Designing a minibinder against a bacterial polymerase beta nucleotidyltransferase domain-containing protein

Target sequence: MTADNEFGISPTDLARIVGVFEHHEDIDEVVLYGSRAKGNYRPGSDIDLTLCGENLNLRTLNRVSNDLDDLLLPYSFDVSIYSQIENEDLIDHIQRVGVTIYRVSGERLRQVNPLG

Starting binder sequence: NEAYERIYERFVRRAERFLRRNLPAFGREFVDRLIRYVNEAARRLLEEVIAAGVALAETRRRFKEHMDAVVELVERLLERARQ

Here is the predicted structure of the unmutated complex.
């Protein structure tokens, strides 16, 4: 049995979470931020995620959120679209502490880098 | 009934975050009223599913349908604001 990783999420649970993103072709990258990215989370802390991709919309965000909820994991998810964030303090936070937990794989990567 | 309440509470938290985040051009008072409207409808759904003994899987599906409706409402509001 493996211990939780630095985010307080078991490797098995993290793999299931990442598996959700793999089924949404418009997602280029998913960035974890907030207390779990900083390492100061509590057991009830949200998993704060932001999605990166050129064709993301609120319907896709909703479907991703539904798929995450369907995993029936003991975590609360807070999911957003990075390009739609208007709060400058939040953008700065994500850029300082964000950790990429998913990036679309392949020989050709899309030239989208929200942290960049 | 704890399982039903958890489904309801997850919906309420998700809907509230969604509404506050995606309606920045609208006043706080308007968004607060919208959140109350959505939460009241969700409470009625919760009471209905408990009273009828609806299975938890079907209850989750119905709350997802409610969230779909919230997303559609926000999209319509944003479309009008751009006019």
């Amino acid at each position: 049995m493996t211990a939780d990783n630095e985010f307080g999420i078991s490797p098995t649970d993290l793999a299931r979470i990442v598996g959700v993103f793999e089924h949404h072709e418009d997602i280029d990258e998913v960035v974890l931020y907030g207390s779990r990215a900083k390492g100061n989370y509590r057991p009830g802390s949200d998993i704060d995620l932001t999605l990166c991709g050129e064709n993301l919309n609120l319907r896709t965000l909703n479907r991703v959120s539904n798929d995450l909820d369907d995993l029936l994991l003991p975590y609360s998810f807070d999911v957003s679209i990075y390009s739609q964030i208007e709060n400058e303090d939040l953008i700065d936070h994500i850029q300082r502490v964000g950790v990429t937990i998913y990036r679309v794989s392949g020989e050709r990567l899309r030239q989208v880098n929200p942290l960049g | 009934n704890e399982a039903y309440e958890r489904i309801y509470e997850r919906f309420v938290r998700r809907a509230e975050r969604f509404l506050r985040r995606n309606l920045p051009a609208f006043g706080r008072e308007f968004v607060d009223r919208l959140i109350r409207y959505v939460n009241e409808a969700a409470r009625r759904l919760l009471e209905e599913v408990i009273a009828a003994g609806v299975a938890l899987a079907e209850t989750r599906r119905r709350f997802k349908e409610h969230m779909d409706a919230v997303v559609e409402l926000v999209e319509r509001l944003l479309e009008r604001a751009r006019q």

All structures and outcomes here are computed predictions, and none has been tested experimentally.

Round 1. Is complex formation favoured or disfavoured by glutamine in place of the binder's Lys64?

Result: Favoured, by prediction, and the variant becomes the parent, the best design so far. On helix 3, Lys64 rests against the target's Asn66 and forms a salt bridge with its Asp70. Glutamine keeps the first contact and turns the second into a hydrogen bond, while the binder's Asp68 gains a hydrogen bond to Asn66. A neutral amide may suit this spot better than a charge.

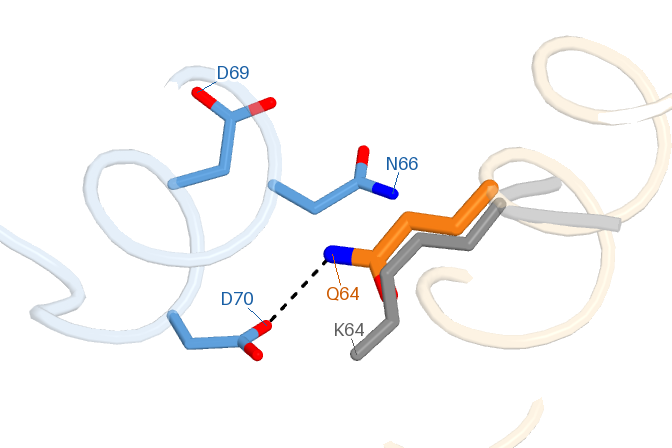
Glutamine in place of Lys64 near the target's Asn66, Asp69 and Asp70, with the old side chain gray, the new one orange and target residues blue. Here and below, any dashes link polar atoms that lie close in one sampled model; the discussion ignores those that don't recur across predictions.

Round 2. Are arginine in place of the binder's Glu2 and glutamine in place of its Leu78 worth making?

Result: Probably, yes. A gain in binding is predicted, and both edits are carried forward. Position 2, on helix 1, has no lasting target contact either way, and position 78, on helix 3, only grazes the target's Leu58 before and after. The new bond from Asp68 to Asn66 disappears. The contacts do not explain the gain.

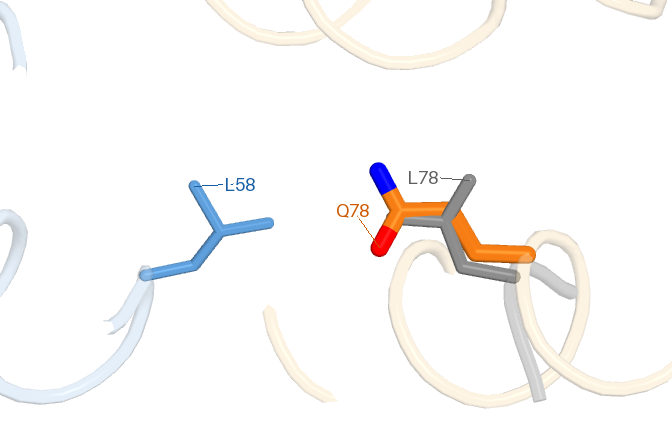
Glutamine in place of Leu78 near the target's Leu58.

Round 3. With tyrosine in place of Arg10, asparagine in place of Arg13 and histidine in place of Asp68, does the binder hold on any differently?

Result: Yes, its predicted hold weakens, so the parent stays. On helix 1, Tyr10 trades a salt bridge with the target's Asp69 for a hydrogen bond and contact with Asp69 and Ser76. Asn13 gives up a salt bridge with the target's Asp46. On helix 3, His68 loses the hydrogen bond to the target's Asn62. Any of these losses could outweigh a new contact between the binder's Pro24 and the target's Glu86.

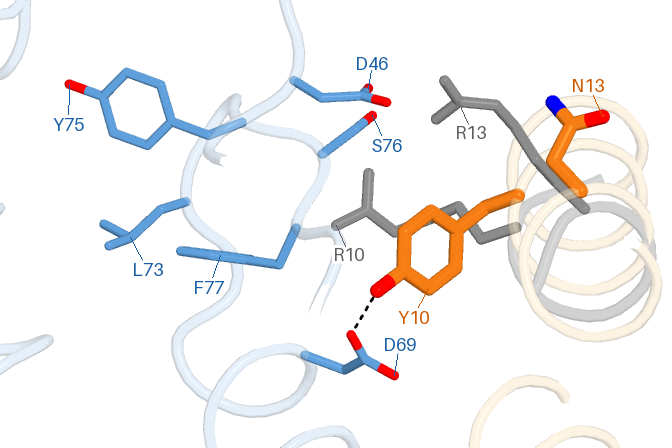
Tyrosine in place of Arg10 and asparagine in place of Arg13, with target residues including Asp46, Asp69 and Ser76.

Round 4. Should I prioritize a binder with asparagine in place of Arg17 and glutamate in place of Phe18?

Result: No, predicted binding falls sharply. On helix 1, Arg17 forms salt bridges with the target's Asp46 and Asp78 and a hydrogen bond to its Phe77 backbone. The short, neutral asparagine only brushes Asp78. Phe18 lies against the target's Leu58, whereas glutamate brings a charge to that greasy surface and hardly meets it. The binder's Arg14 also loses its bond to the target's Asn62 backbone.

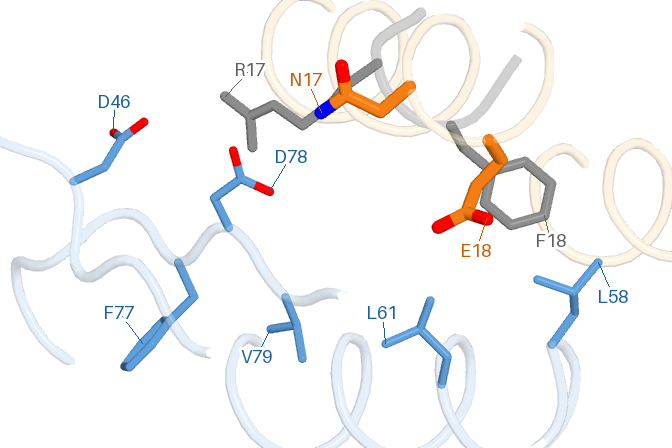
Asparagine in place of Arg17 and glutamate in place of Phe18, with target residues including Asp46, Leu58, Phe77 and Asp78.

Round 5. Is complex formation favoured or disfavoured by arginine in place of the binder's Gln64?

Result: Disfavoured in the model, and glutamine stays. Arginine keeps contact with the target's Asn66 and restores the salt bridge to Asp70, while the binder's Arg10 gains a bond to the target's Leu73 backbone. Both positive residues trail glutamine here, perhaps because an exposed salt bridge repays little of the cost of shedding water.

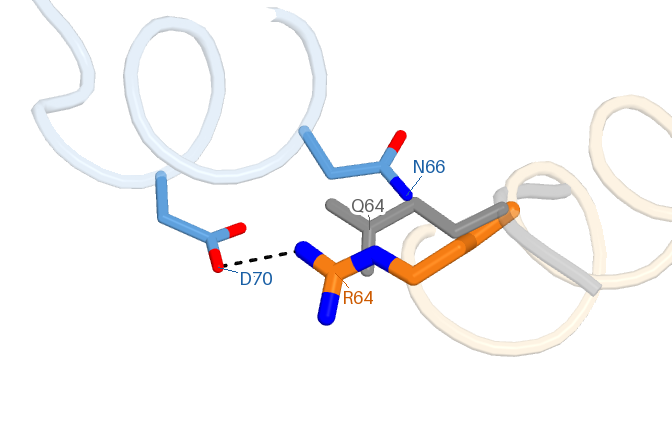
Arginine in place of Gln64 beside the target's Asn66 and Asp70.

Round 6. Is it worth putting asparagine in place of the binder's Arg17 and glutamine in place of its Glu75?

Result: Probably not; binding is predicted to fall. Asn17 touches the target's Asp78 but makes none of arginine's salt bridges or its backbone bond. On helix 3, Gln75 contacts the target's Leu58 but gives up the salt bridge to Arg59. The lost charge pairs are the likely cause, though their shares cannot be separated.

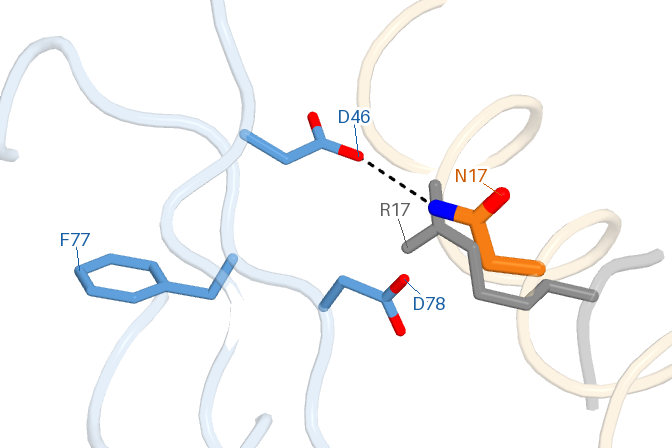
Asparagine in place of Arg17 near the target's Asp46, Phe77 and Asp78.

Round 7. If we put leucine in place of Arg14, histidine in place of Arg60 and leucine in place of Met67, does the binder's grip change?

Result: Yes, the predicted grip is far poorer, and the model finds no reliable bound arrangement. In the parent, Arg14 on helix 1 hydrogen-bonds to the target's Asn62 and Asn66, touches Ser65 and pairs with Asp69. On helix 3, Arg60 leans on the target's Leu72 and Met67 skims Asn62. Leucine cannot supply Arg14's polar bonds, making that edit the leading suspect, though it is not tested alone.

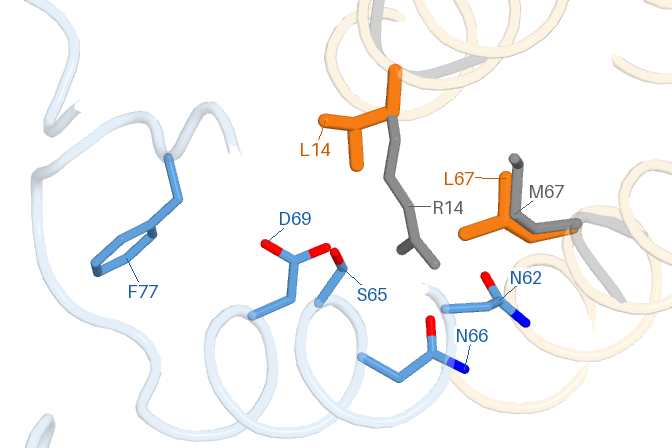
Leucine in place of Arg14 and Met67, laid onto the parent's pose, with target residues including Asn62, Ser65, Asn66 and Asp69.

Round 8. Should I prioritize alanine in place of the binder's Arg33?

Result: No particular reason; predicted binding is about the same, and the parent stays. Neither side chain at this helix 2 position makes lasting contact with the target.

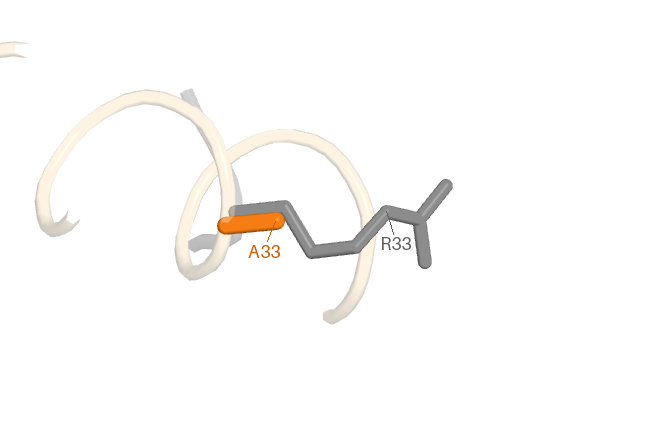
Alanine in place of Arg33, with no target residue near enough to draw.

Round 9. Is complex formation favoured or disfavoured by leucine in place of the binder's Phe18 and glutamate in place of its Val71?

Result: Strongly disfavoured, with no dependable complex predicted. Phe18 and, from helix 3, Val71 both lie against the target's Leu58, and Val71 also meets Asn62. Shrinking one and charging the other plausibly spoils a shared hydrophobic patch.

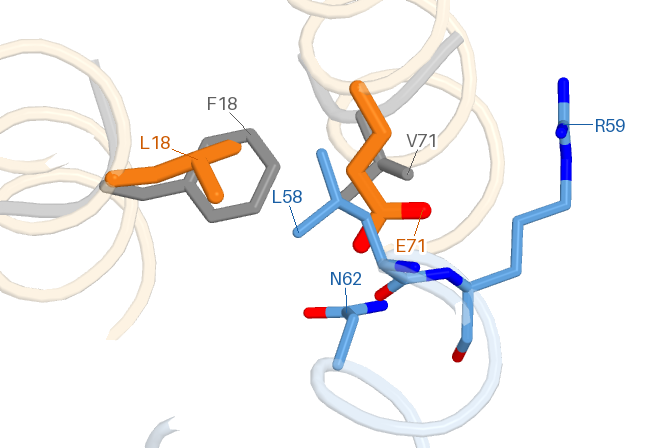
Glutamate in place of Val71 and leucine in place of Phe18 near the target's Leu58, Arg59 and Asn62.

Round 10. Is tyrosine in place of the binder's Arg17 worth a try?

Result: Probably not; a large loss of binding is predicted, and the model cannot place the binder with confidence. This lone edit shows that position 17 matters. Like asparagine, tyrosine lacks the charge to pair with the target's Asp46 and Asp78, and its rigid ring may also fit poorly.

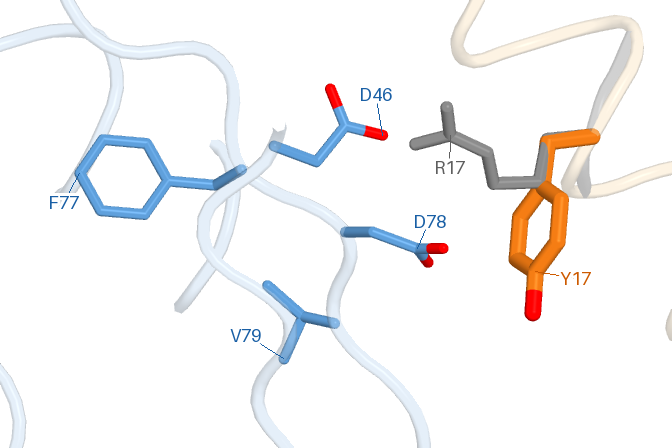
Tyrosine in place of Arg17, laid onto the parent's pose, near the target's Asp46, Phe77, Asp78 and Val79.

Round 11. With serine in place of Ala52 and arginine in place of Gln64, does the binder hold on any differently?

Result: Yes, it is expected to hold less well. Position 52, on helix 2, has no stable target contact either way. Arg64 again replaces the hydrogen bond to the target's Asp70 with a salt bridge, and round 5 suggests this edit is enough to explain the decline.

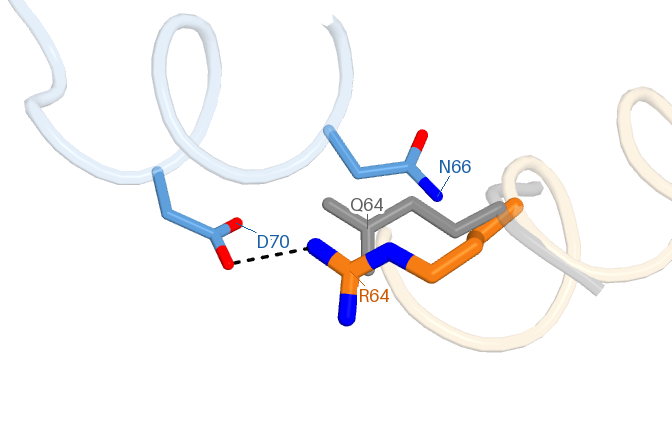
Arginine in place of Gln64 with the target's Asn66 and Asp70.

Round 12. Should I prioritize a binder with tyrosine in place of Phe26, alanine in place of Val31 and serine in place of Asp68?

Result: Yes, predicted binding rises, and all three edits enter the parent. Position 26, in a loop, and position 31, on helix 2, make no persistent target contacts. Ser68 keeps the hydrogen bond to the target's Asn62 with a smaller, uncharged side chain, and the binder's Glu75 gains contact with the target's Leu58. Removing a negative charge facing an acidic helix may help, but no single edit can take the credit.

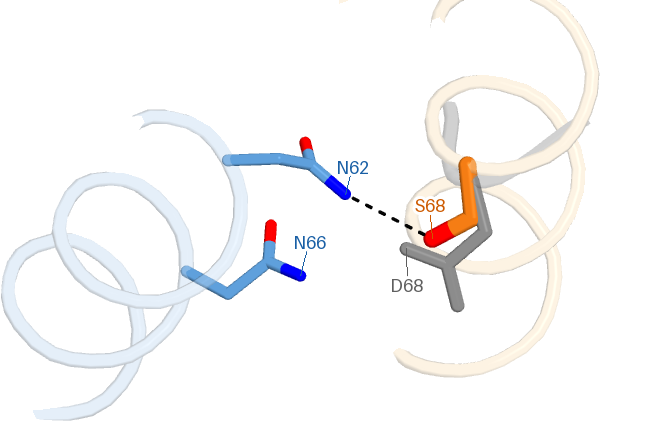
Serine in place of Asp68 beside the target's Asn62 and Asn66.

Round 13. Is complex formation favoured or disfavoured by serine in place of the binder's Asn22 and lysine in place of its Arg60?

Result: Disfavoured, by prediction. On helix 1, the shorter Ser22 loses contact with the target's Leu58. Lys60 keeps the charge but scarcely reaches the target's Leu72, and the binder's Arg10 loses a bond to the target's Tyr75 backbone. Polar side chains seem to contribute here by covering leucines.

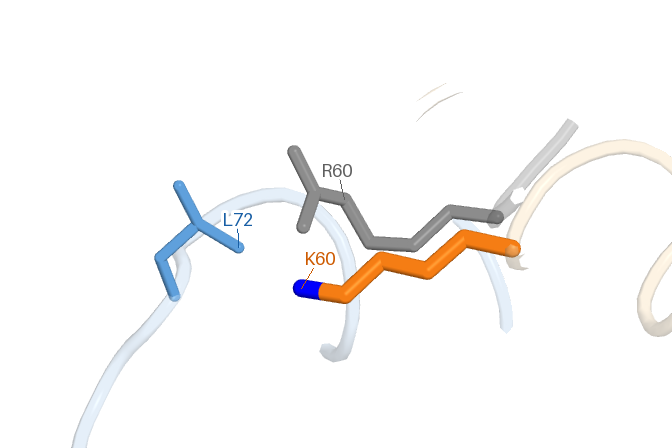
Lysine in place of Arg60 near the target's Leu72.

Round 14. Is leucine in place of the binder's Val71 worth making?

Result: Probably not; the model expects weaker binding. Leucine keeps the contacts with the target's Leu58 and Asn62 and adds Arg59, but the binder's Glu75 loses touch with Leu58. The extra bulk may crowd a site that valine already fills.

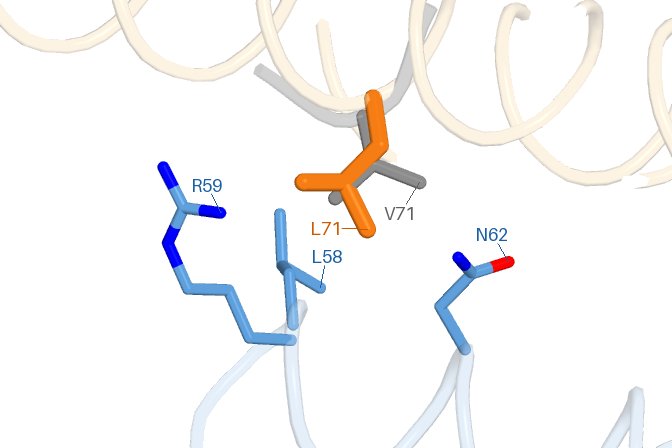
Leucine in place of Val71 among the target's Leu58, Arg59 and Asn62.

Round 15. If we swap in aspartate in place of Glu75, does the binder hold on any differently?

Result: Not really; predicted binding is much as before, and glutamate stays. Aspartate keeps the salt bridge to the target's Arg59, and the binder's Glu72 adds another. That may offset the lost close fit against the target's Leu58 and Arg59, and the lost bond from the binder's Arg17 to the target's Phe77 backbone.

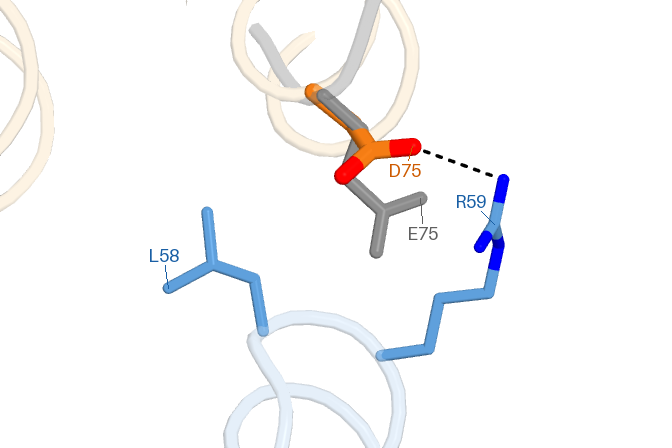
Aspartate in place of Glu75 near the target's Leu58 and Arg59.

Round 16. Should I prioritize asparagine in place of the binder's Gln64?

Result: No, predicted binding drops steeply. Asparagine still touches the target's Asn66 but loses the hydrogen bond to Asp70. It offers the same amide on a chain one carbon shorter, so reach appears to be decisive.

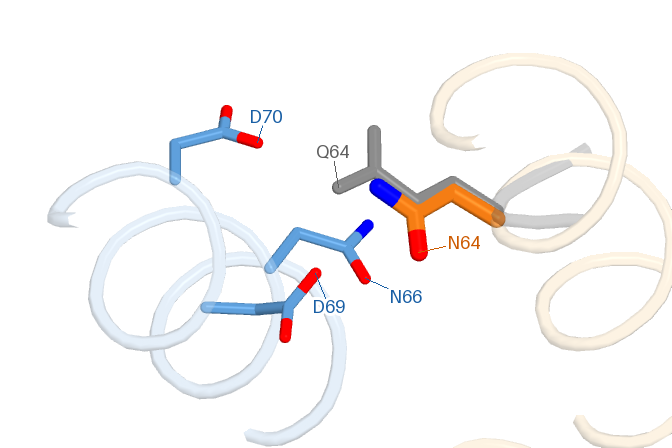
Asparagine in place of Gln64 near the target's Asn66, Asp69 and Asp70.

The best design is the parent from round 12, carrying Arg2, Tyr26, Ala31, Gln64, Ser68 and Gln78. It is predicted to bind far better than the starting binder, with a confidently modelled interface.

Final binder sequence: NRAYERIYERFVRRAERFLRRNLPAYGREFADRLIRYVNEAARRLLEEVIAAGVALAETRRRFQEHMSAVVELVERLQERARQ

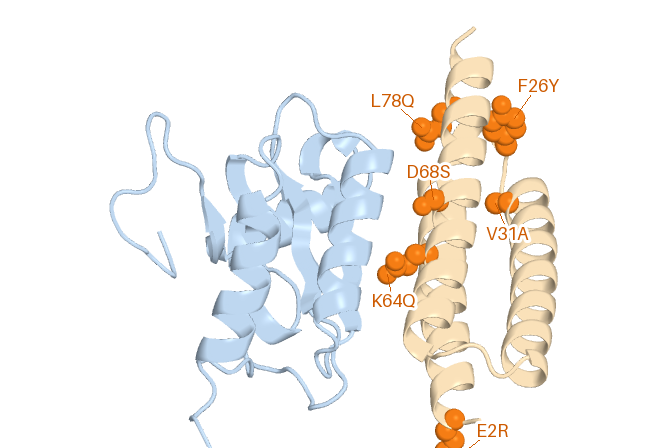
The final complex, with the target pale blue, the binder pale orange and side chains that differ from the start as orange spheres.

The predictions favour a row of arginines on the binder's helix 1. Arg10, Arg13, Arg17 and Arg21 pair with the target's Asp69, Asp46 and Asp78, while Arg14 bonds to its Asn62 and Asn66. The evidence is clearest for Arg17. Around the target's Leu58, they favour the binder's aromatic Phe18, compact Val71 and Asn22.

On helix 3, the models prefer a long, neutral amide at position 64 to reach the target's Asp70, and accept either acid at 75 opposite its Arg59. The best design also has a small hydrogen-bonding residue at 68 for the target's Asn62, and Arg60 covering its Leu72. The predictions argue against removing the interface arginines, adding charge at 18 or 71, enlarging Val71, and shortening or positively charging Gln64.